# Reading a minibinder interface with an immunity protein 30 domain

The target is an immunity protein 30 domain-containing protein from Bacillales.

Target sequence: MDFNEGISTLYKMRFLENEGDDIEVFESILNELANKGTNDIIPDLCIIFDDDIAEPSAGDYLIETIFYIAEHSGREEGLYKLAISIPKMLPHAEFWAERIHRTLLHSKGLVVSYMNVLENINNSTKQIIKGILLEIREDDPDLYLEKVNSILEKL

The site is mostly helical. It includes the target's N31, A34 and N35, a stretch of acidic and aromatic residues (D60, Y61, E64, Y68), a largely basic stretch (R99, R102, H106, K108), and a patch running from D140 to Y144.

The binder is a helical minibinder of 86 residues.

Starting sequence: SDEERYKLRLKILIINTLDAIGKLIKEAKESENPKEIIEEIEKKFGEAKNLIKEIGEEDFKEKFPEEYEFYLDTQKKFKELLELLS

Here is the predicted structure of the unmutated complex.
Amino acid sequence: MDFNEGISTLYKMRFLENEGDDIEVFESILNELANKGTNDIIPDLCIIFDDDIAEPSAGDYLIETIFYIAEHSGREEGLYKLAISIPKMLPHAEFWAERIHRTLLHSKGLVVSYMNVLENINNSTKQIIKGILLEIREDDPDLYLEKVNSILEKL
Amino acid sequence: SDEERYKLRLKILIINTLDAIGKLIKEAKESENPKEIIEEIEKKFGEAKNLIKEIGEEDFKEKFPEEYEFYLDTQKKFKELLELLS
């Protein structure tokens, strides 16, 4: 599969509004991208997110695909490409930018790698991500206080 | 592997369901009529339990222990909500 064609197809069908748009086709394309893709496509996958996506599982499939690619193509490099793509998701995919971080916070291995990544990105991106983490902590402190604080102490 | 990816996908759905339950618990504490919110929480716990069964509960606990702890903490918070409202 041509990666550009696959990503373009996902982008066009992400709202599942047109004839032939199908969550199973969306998932099938993501499975192929996950199997054949490298970290280089992570920024392109990040562009697909939109808060207007009506089918919540489409966004969750995107998140799973990104983390799967990172794990198999180089975790820290993949998380770096994710981190630098976060500003490009705002404001239109703010819900998904937050959900990505909520998902990440539940994995100690991803958190350790992400902390290393955050030490090495530019300050404006770091402040954006810090803002997302602070919002998560404020919204759900019982669950995320310690997880978020451990990251923030290194920033 | 395809099985590993499927289980990771189910785990993400579980996390998102539990997160939604946590928000509903907060809403129920502030509501004048929490009964409908409690019913929605119970429905979402049913959904989470079905997803955990699909992975296998022992397999989930072993492979995703932090997520299993999240499930248990969410159950505890719901129990505390019900005691508060009794």

All structures and outcomes here are predictions, with no measured affinities behind them. Each candidate is made from the incumbent, the best design so far, and compared with it. Edited positions always belong to the binder.

## Helix 1 and its neighbour, helix 4

What follows from changing L to Y at position 13, in helix 1? The starting design cannot be placed reliably on the target, so the leucine's contacts are unknown.

Result: The edit is predicted to be harmless, and the starting design remains the incumbent. Y13 is modelled against the target's D60, but that contact brings no evident advantage.

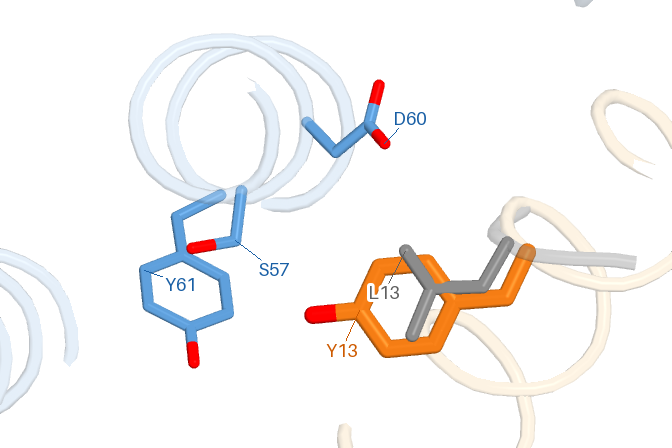
L to Y at position 13 near the target's S57, D60 and Y61, with the old side chain gray, the new one orange and target residues blue. Dashes in these pictures mark polar contacts in a single prediction; the discussion ignores those that don't recur across predictions.

How does a candidate fare with D to S at position 19 and F to E at position 70, in helices 1 and 4? Neither old residue has assignable contacts.

Result: It ranks worse and is dropped. Its placement is also uncertain, so contacts cannot explain the decline, and neither edit can be blamed alone.

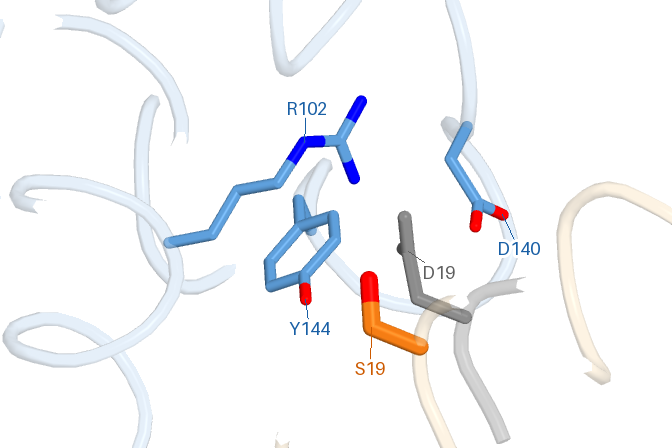
D to S at position 19, with the target's R102, D140 and Y144.

What is the effect of R to L at position 5, another helix 1 residue with unknown partners?

Result: This candidate is a better predicted binder and becomes the incumbent. L5 rests against the target's N31, A34 and Y68. A compact nonpolar side chain probably suits the alanine and the aromatic ring better than a long, charged one.

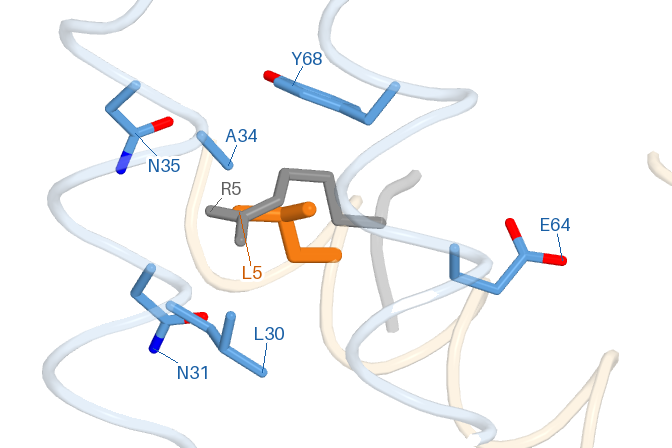
R to L at position 5, with the target's L30, N31, A34, N35, E64 and Y68.

## Helix 4 beside the target's K108

The binder's E66 lies against the target's S107 and K108 and hydrogen-bonds to the K108 backbone. What does E to D at position 66 do?

Result: The candidate ranks far better, and the edit is carried forward. D66 keeps the same contacts, while the binder's E69 gains a salt bridge to K108 and its D2 meets the target's N31. The binder's L13 and N16 lose contact with the target's Y61 and R99, respectively. The shorter acid may seat helix 4 more snugly, although these modest changes do not fully explain so large a gain.

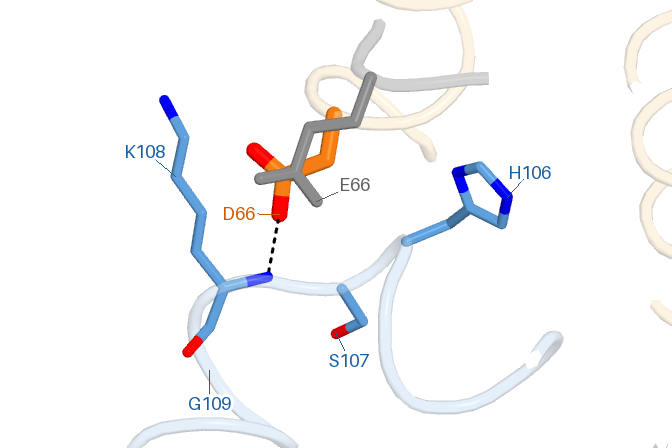
E to D at position 66, with the target's H106, S107, K108 and G109.

## The N-terminus and the face of helix 1

The backbone of the binder's S1, just ahead of helix 1, hydrogen-bonds to the target's N35 and Y68. The binder's K23 forms a salt bridge with the target's D140, close to the like-charged R102. What happens with S to W at position 1 plus K to Q at position 23?

Result: The pair is predicted to destabilize the complex greatly and is rejected. W1 finds no lasting partner, Q23 only grazes R102, and the binder shifts. Its R9, I15 and N16 gain contacts, but its D2 leaves the target's N31 and N35, and its E4 leaves Y68. A bulky terminus, the lost salt bridge or both could be responsible.

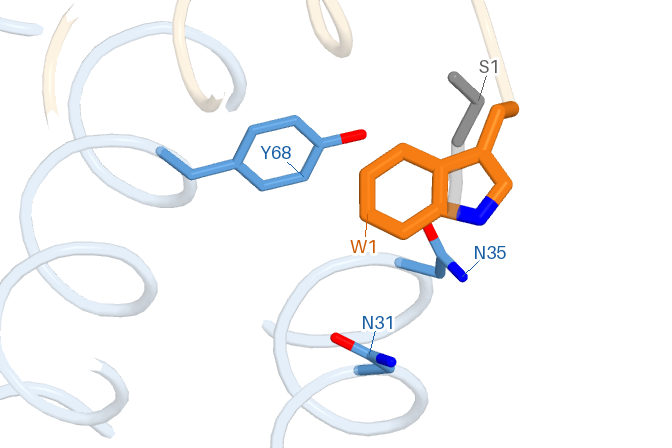
S to W at position 1, with the target's N31, N35 and Y68.

The binder's L8 leans on the target's E64 and Y68. Its D19 forms a salt bridge with the target's R102, sits near the like-charged D140, and both touches and hydrogen-bonds to Y144. How do L to G at position 8 and D to E at position 19 fare together?

Result: The combination is predicted to be helpful, and both edits enter the incumbent. G8 scarcely reaches E64, E19 retains only the Y144 hydrogen bond, and the binder's R9 now lies against E64. Removing the leucine may make room, or the longer acid may ease repulsion from D140, but their contributions cannot be separated.

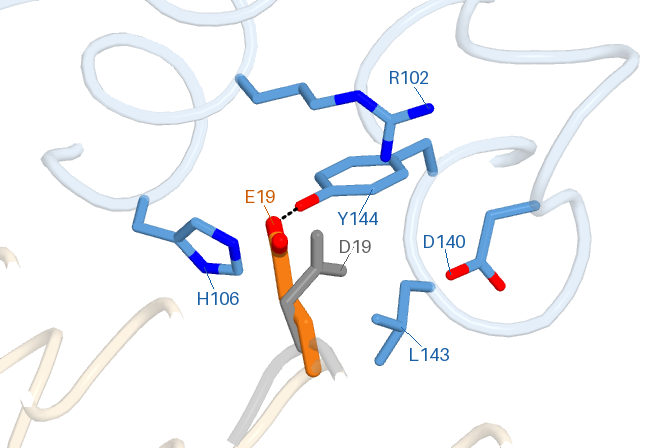
D to E at position 19, with the target's R102, H106, D140, L143 and Y144.

With that glutamate hydrogen-bonded to the target's Y144, what comes of E to K at position 19?

Result: The candidate is a far poorer predicted binder, so E19 stays. No reliable binding arrangement remains. A plausible cause is repulsion between the lysine and the target's nearby R102.

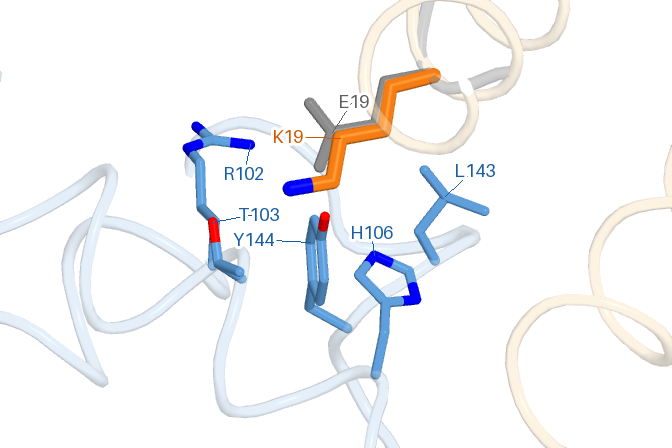
E to K at position 19, overlaid on the incumbent's pose, with the target's R102, T103, H106, L143 and Y144.

The binder's R9 contacts the target's E27, Y61 and E64, with a salt bridge to E27 and a hydrogen bond to N31. Where does R to F at position 9 rank?

Result: It ranks better and becomes the incumbent. F9 nestles among the target's S57, D60, Y61 and E64. The binder's L5 also reaches Y61 and E64, and its E19 gains a salt bridge to R102. Despite the surrounding acids, this surface seems to reward a ring that covers the tyrosine and neighbouring side-chain carbons more than it rewards charge pairing.

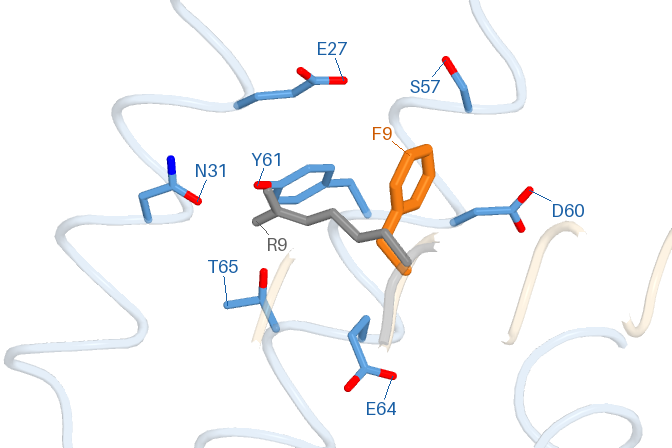
R to F at position 9, with the target's E27, N31, S57, D60, Y61, E64 and T65.

## The rim of the interface

In helix 4, the binder's K77 just brushes the target's D142. What does K to L at position 77 change?

Result: The ranking hardly moves, and the incumbent stands. L77 has no persistent target contact, suggesting that this position contributes little.

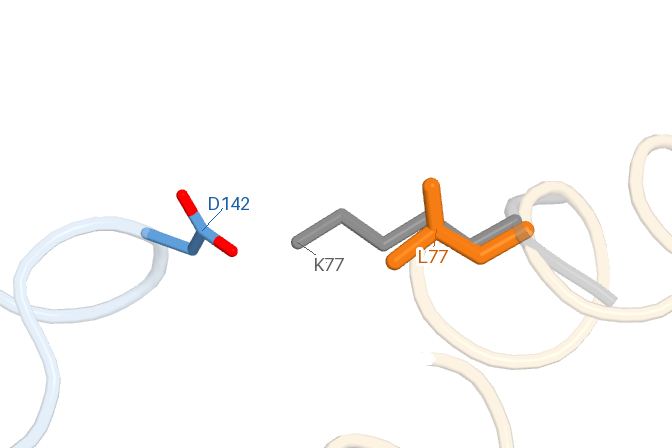
K to L at position 77, with the target's D142.

In helix 1, the binder's E4 rests on the target's Y68 and hydrogen-bonds to H72, while its Y6 grazes the target's Y61. What about E to D at position 4 with Y to R at position 6?

Result: Together they are predicted to be harmless, but are not kept. D4 loses the hydrogen bond and only skims Y68, and R6 has no steady partner. The original contacts appear dispensable.

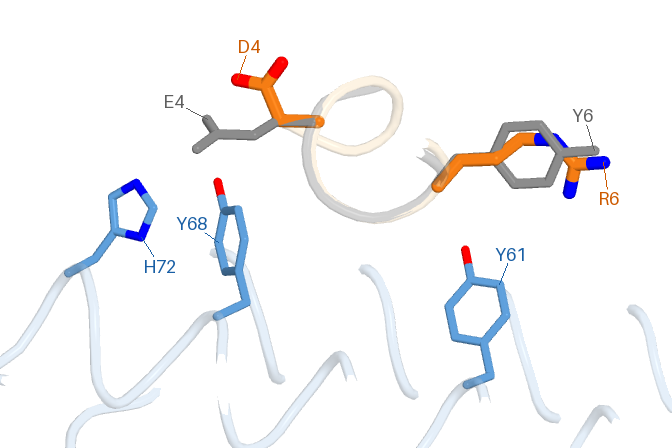
E to D at position 4 and Y to R at position 6, with the target's Y61, Y68 and H72.

Back in helix 4, the binder's E67 makes only glancing contact with the target's H106 and S107. How does E to K at position 67 fare?

Result: The edit is predicted to be very harmful and is discarded. The binder can no longer be placed with confidence. Losing such light contacts hardly explains this, but a positive charge may be unwelcome beside the target's basic stretch.

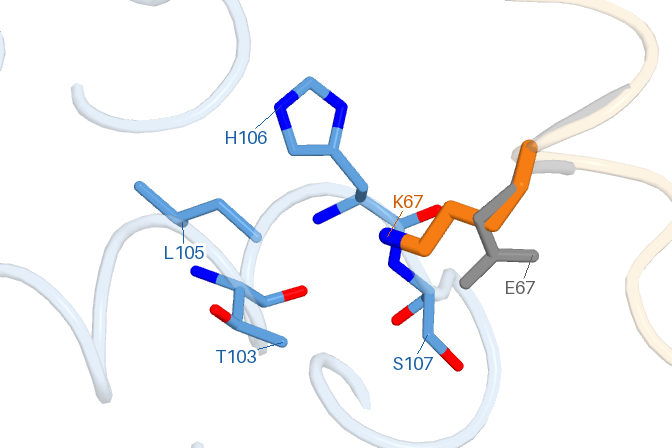
E to K at position 67, overlaid on the incumbent's pose, with the target's T103, L105, H106 and S107.

What if E to D at position 4 is paired with K to D at position 26, both in helix 1? The old glutamate contacts the target's Y68 and H72, and the old lysine lightly touches its D142.

Result: This is a poorer predicted binder, leaving the incumbent in place. D4 again skims Y68, D26 sits near the target's acidic D140 and D142, and the binder's F9 loses contact with E64. Since D4 is tolerated alongside R6, repulsion at position 26 is the likelier cause, though that edit is not tested alone.

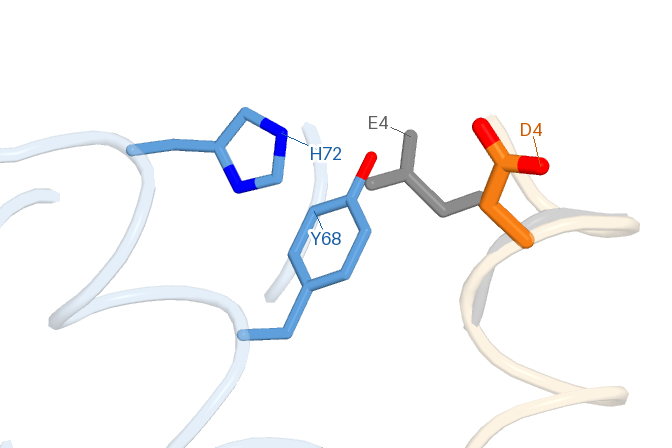
E to D at position 4, with the target's Y68 and H72.

## Around the target's R99 and H106

Midway along helix 1, the binder's N16 hydrogen-bonds to the target's D60. What follows from N to E at position 16?

Result: The candidate ranks level with the incumbent and is not adopted. E16 lies against the target's R99 and forms a salt bridge with it. The binder's E19 also pairs with R99, and its E67 settles against H106. Repulsion between E16 and D60 may cancel these gains.

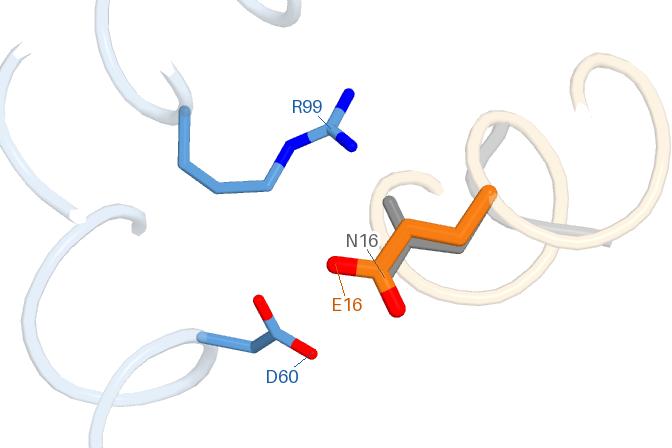
N to E at position 16, with the target's D60 and R99.

What does E to N at position 67 do, given the glutamate's faint contact with the target's H106 and S107?

Result: Predicted binding is essentially unchanged, and E67 stays. N67 just reaches H106. An acid thus seems unnecessary here, which suggests that lysine's penalty comes from its own charge or length.

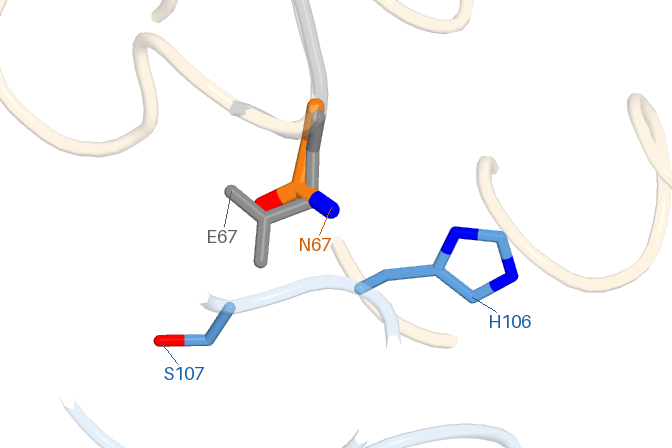
E to N at position 67, with the target's H106 and S107.

How does N to H at position 16 compare, replacing the amide that bonds to the target's D60?

Result: The edit is predicted to be harmless, with no gain to carry forward. H16 rests on the target's R99 and hydrogen-bonds to R99 and T103, apparently an even trade for the D60 bond.

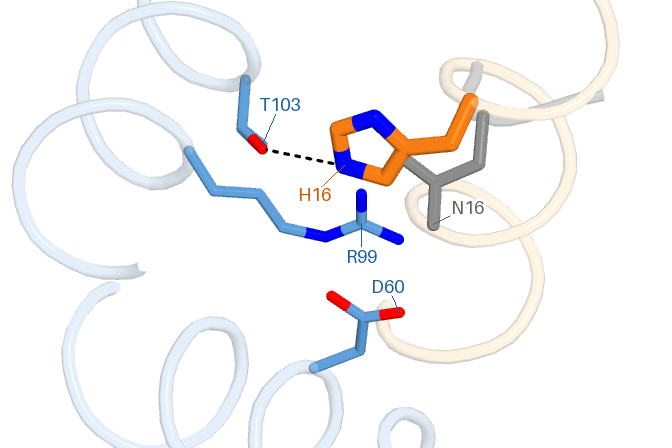
N to H at position 16, with the target's D60, R99 and T103.

Starting from the same hydrogen bond to the target's D60, what does N to K at position 16 do?

Result: It is predicted to destabilize the complex severely, so N16 is retained. The candidate has no dependable placement. Although lysine could in principle pair with D60, repulsion from the target's R99 may dominate, consistent with the tolerance of asparagine, glutamate and mostly uncharged histidine.

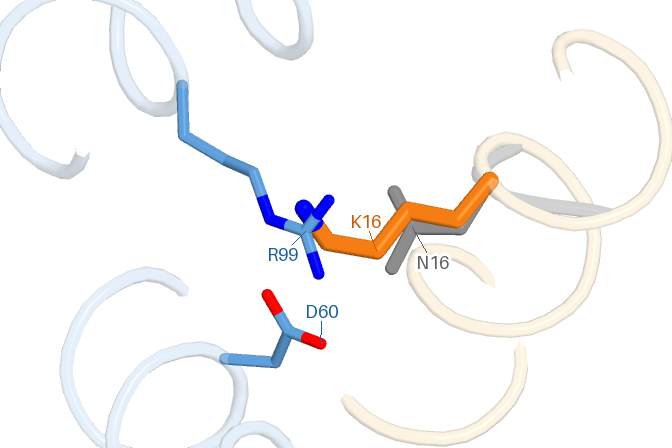
N to K at position 16, overlaid on the incumbent's pose, with the target's D60 and R99.

## The whole interface

The best design in the series carries R to L at position 5, L to G at position 8, R to F at position 9, D to E at position 19 and E to D at position 66. It ranks far better than the start, and its interface is predicted with confidence.

Final sequence: SDEELYKGFLKILIINTLEAIGKLIKEAKESENPKEIIEEIEKKFGEAKNLIKEIGEEDFKEKFPDEYEFYLDTQKKFKELLELLS

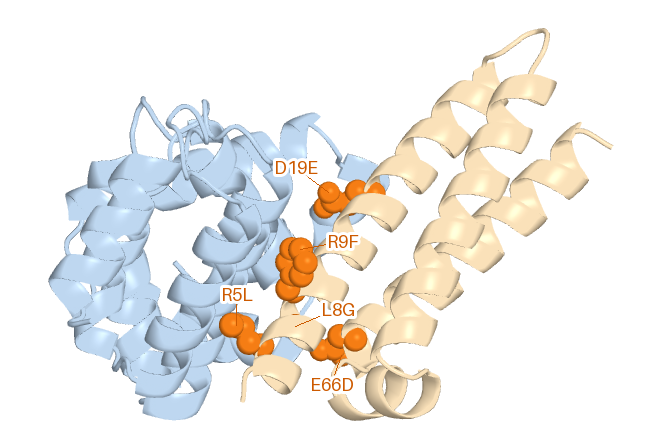
The final complex, with the target pale blue, the binder pale orange and side chains that differ from the start as orange spheres.

The predictions favor a nonpolar face on helix 1. Leucine at position 5 lies among the target's A34, Y61 and Y68, and phenylalanine at position 9 covers its S57, D60, Y61 and E64. The binder's I12, I15 and F70 extend this packing toward the target's I63, T103, H106 and L143, although none is tested alone. Glycine at position 8 is supported only together with glutamate at position 19.

Toward the target's basic stretch, the predictions favor acids on the binder: E19 by the target's R102 and Y144, and the short D66, accompanied by E69, by its K108. Position 16 accepts asparagine, glutamate or histidine, and position 67 accepts glutamate or asparagine. The predictions weigh strongly against lysine at positions 16, 19 and 67, and against combining tryptophan at position 1 with glutamine at position 23. Less certainly, they disfavor an acid at position 26, beside the target's D140 and D142.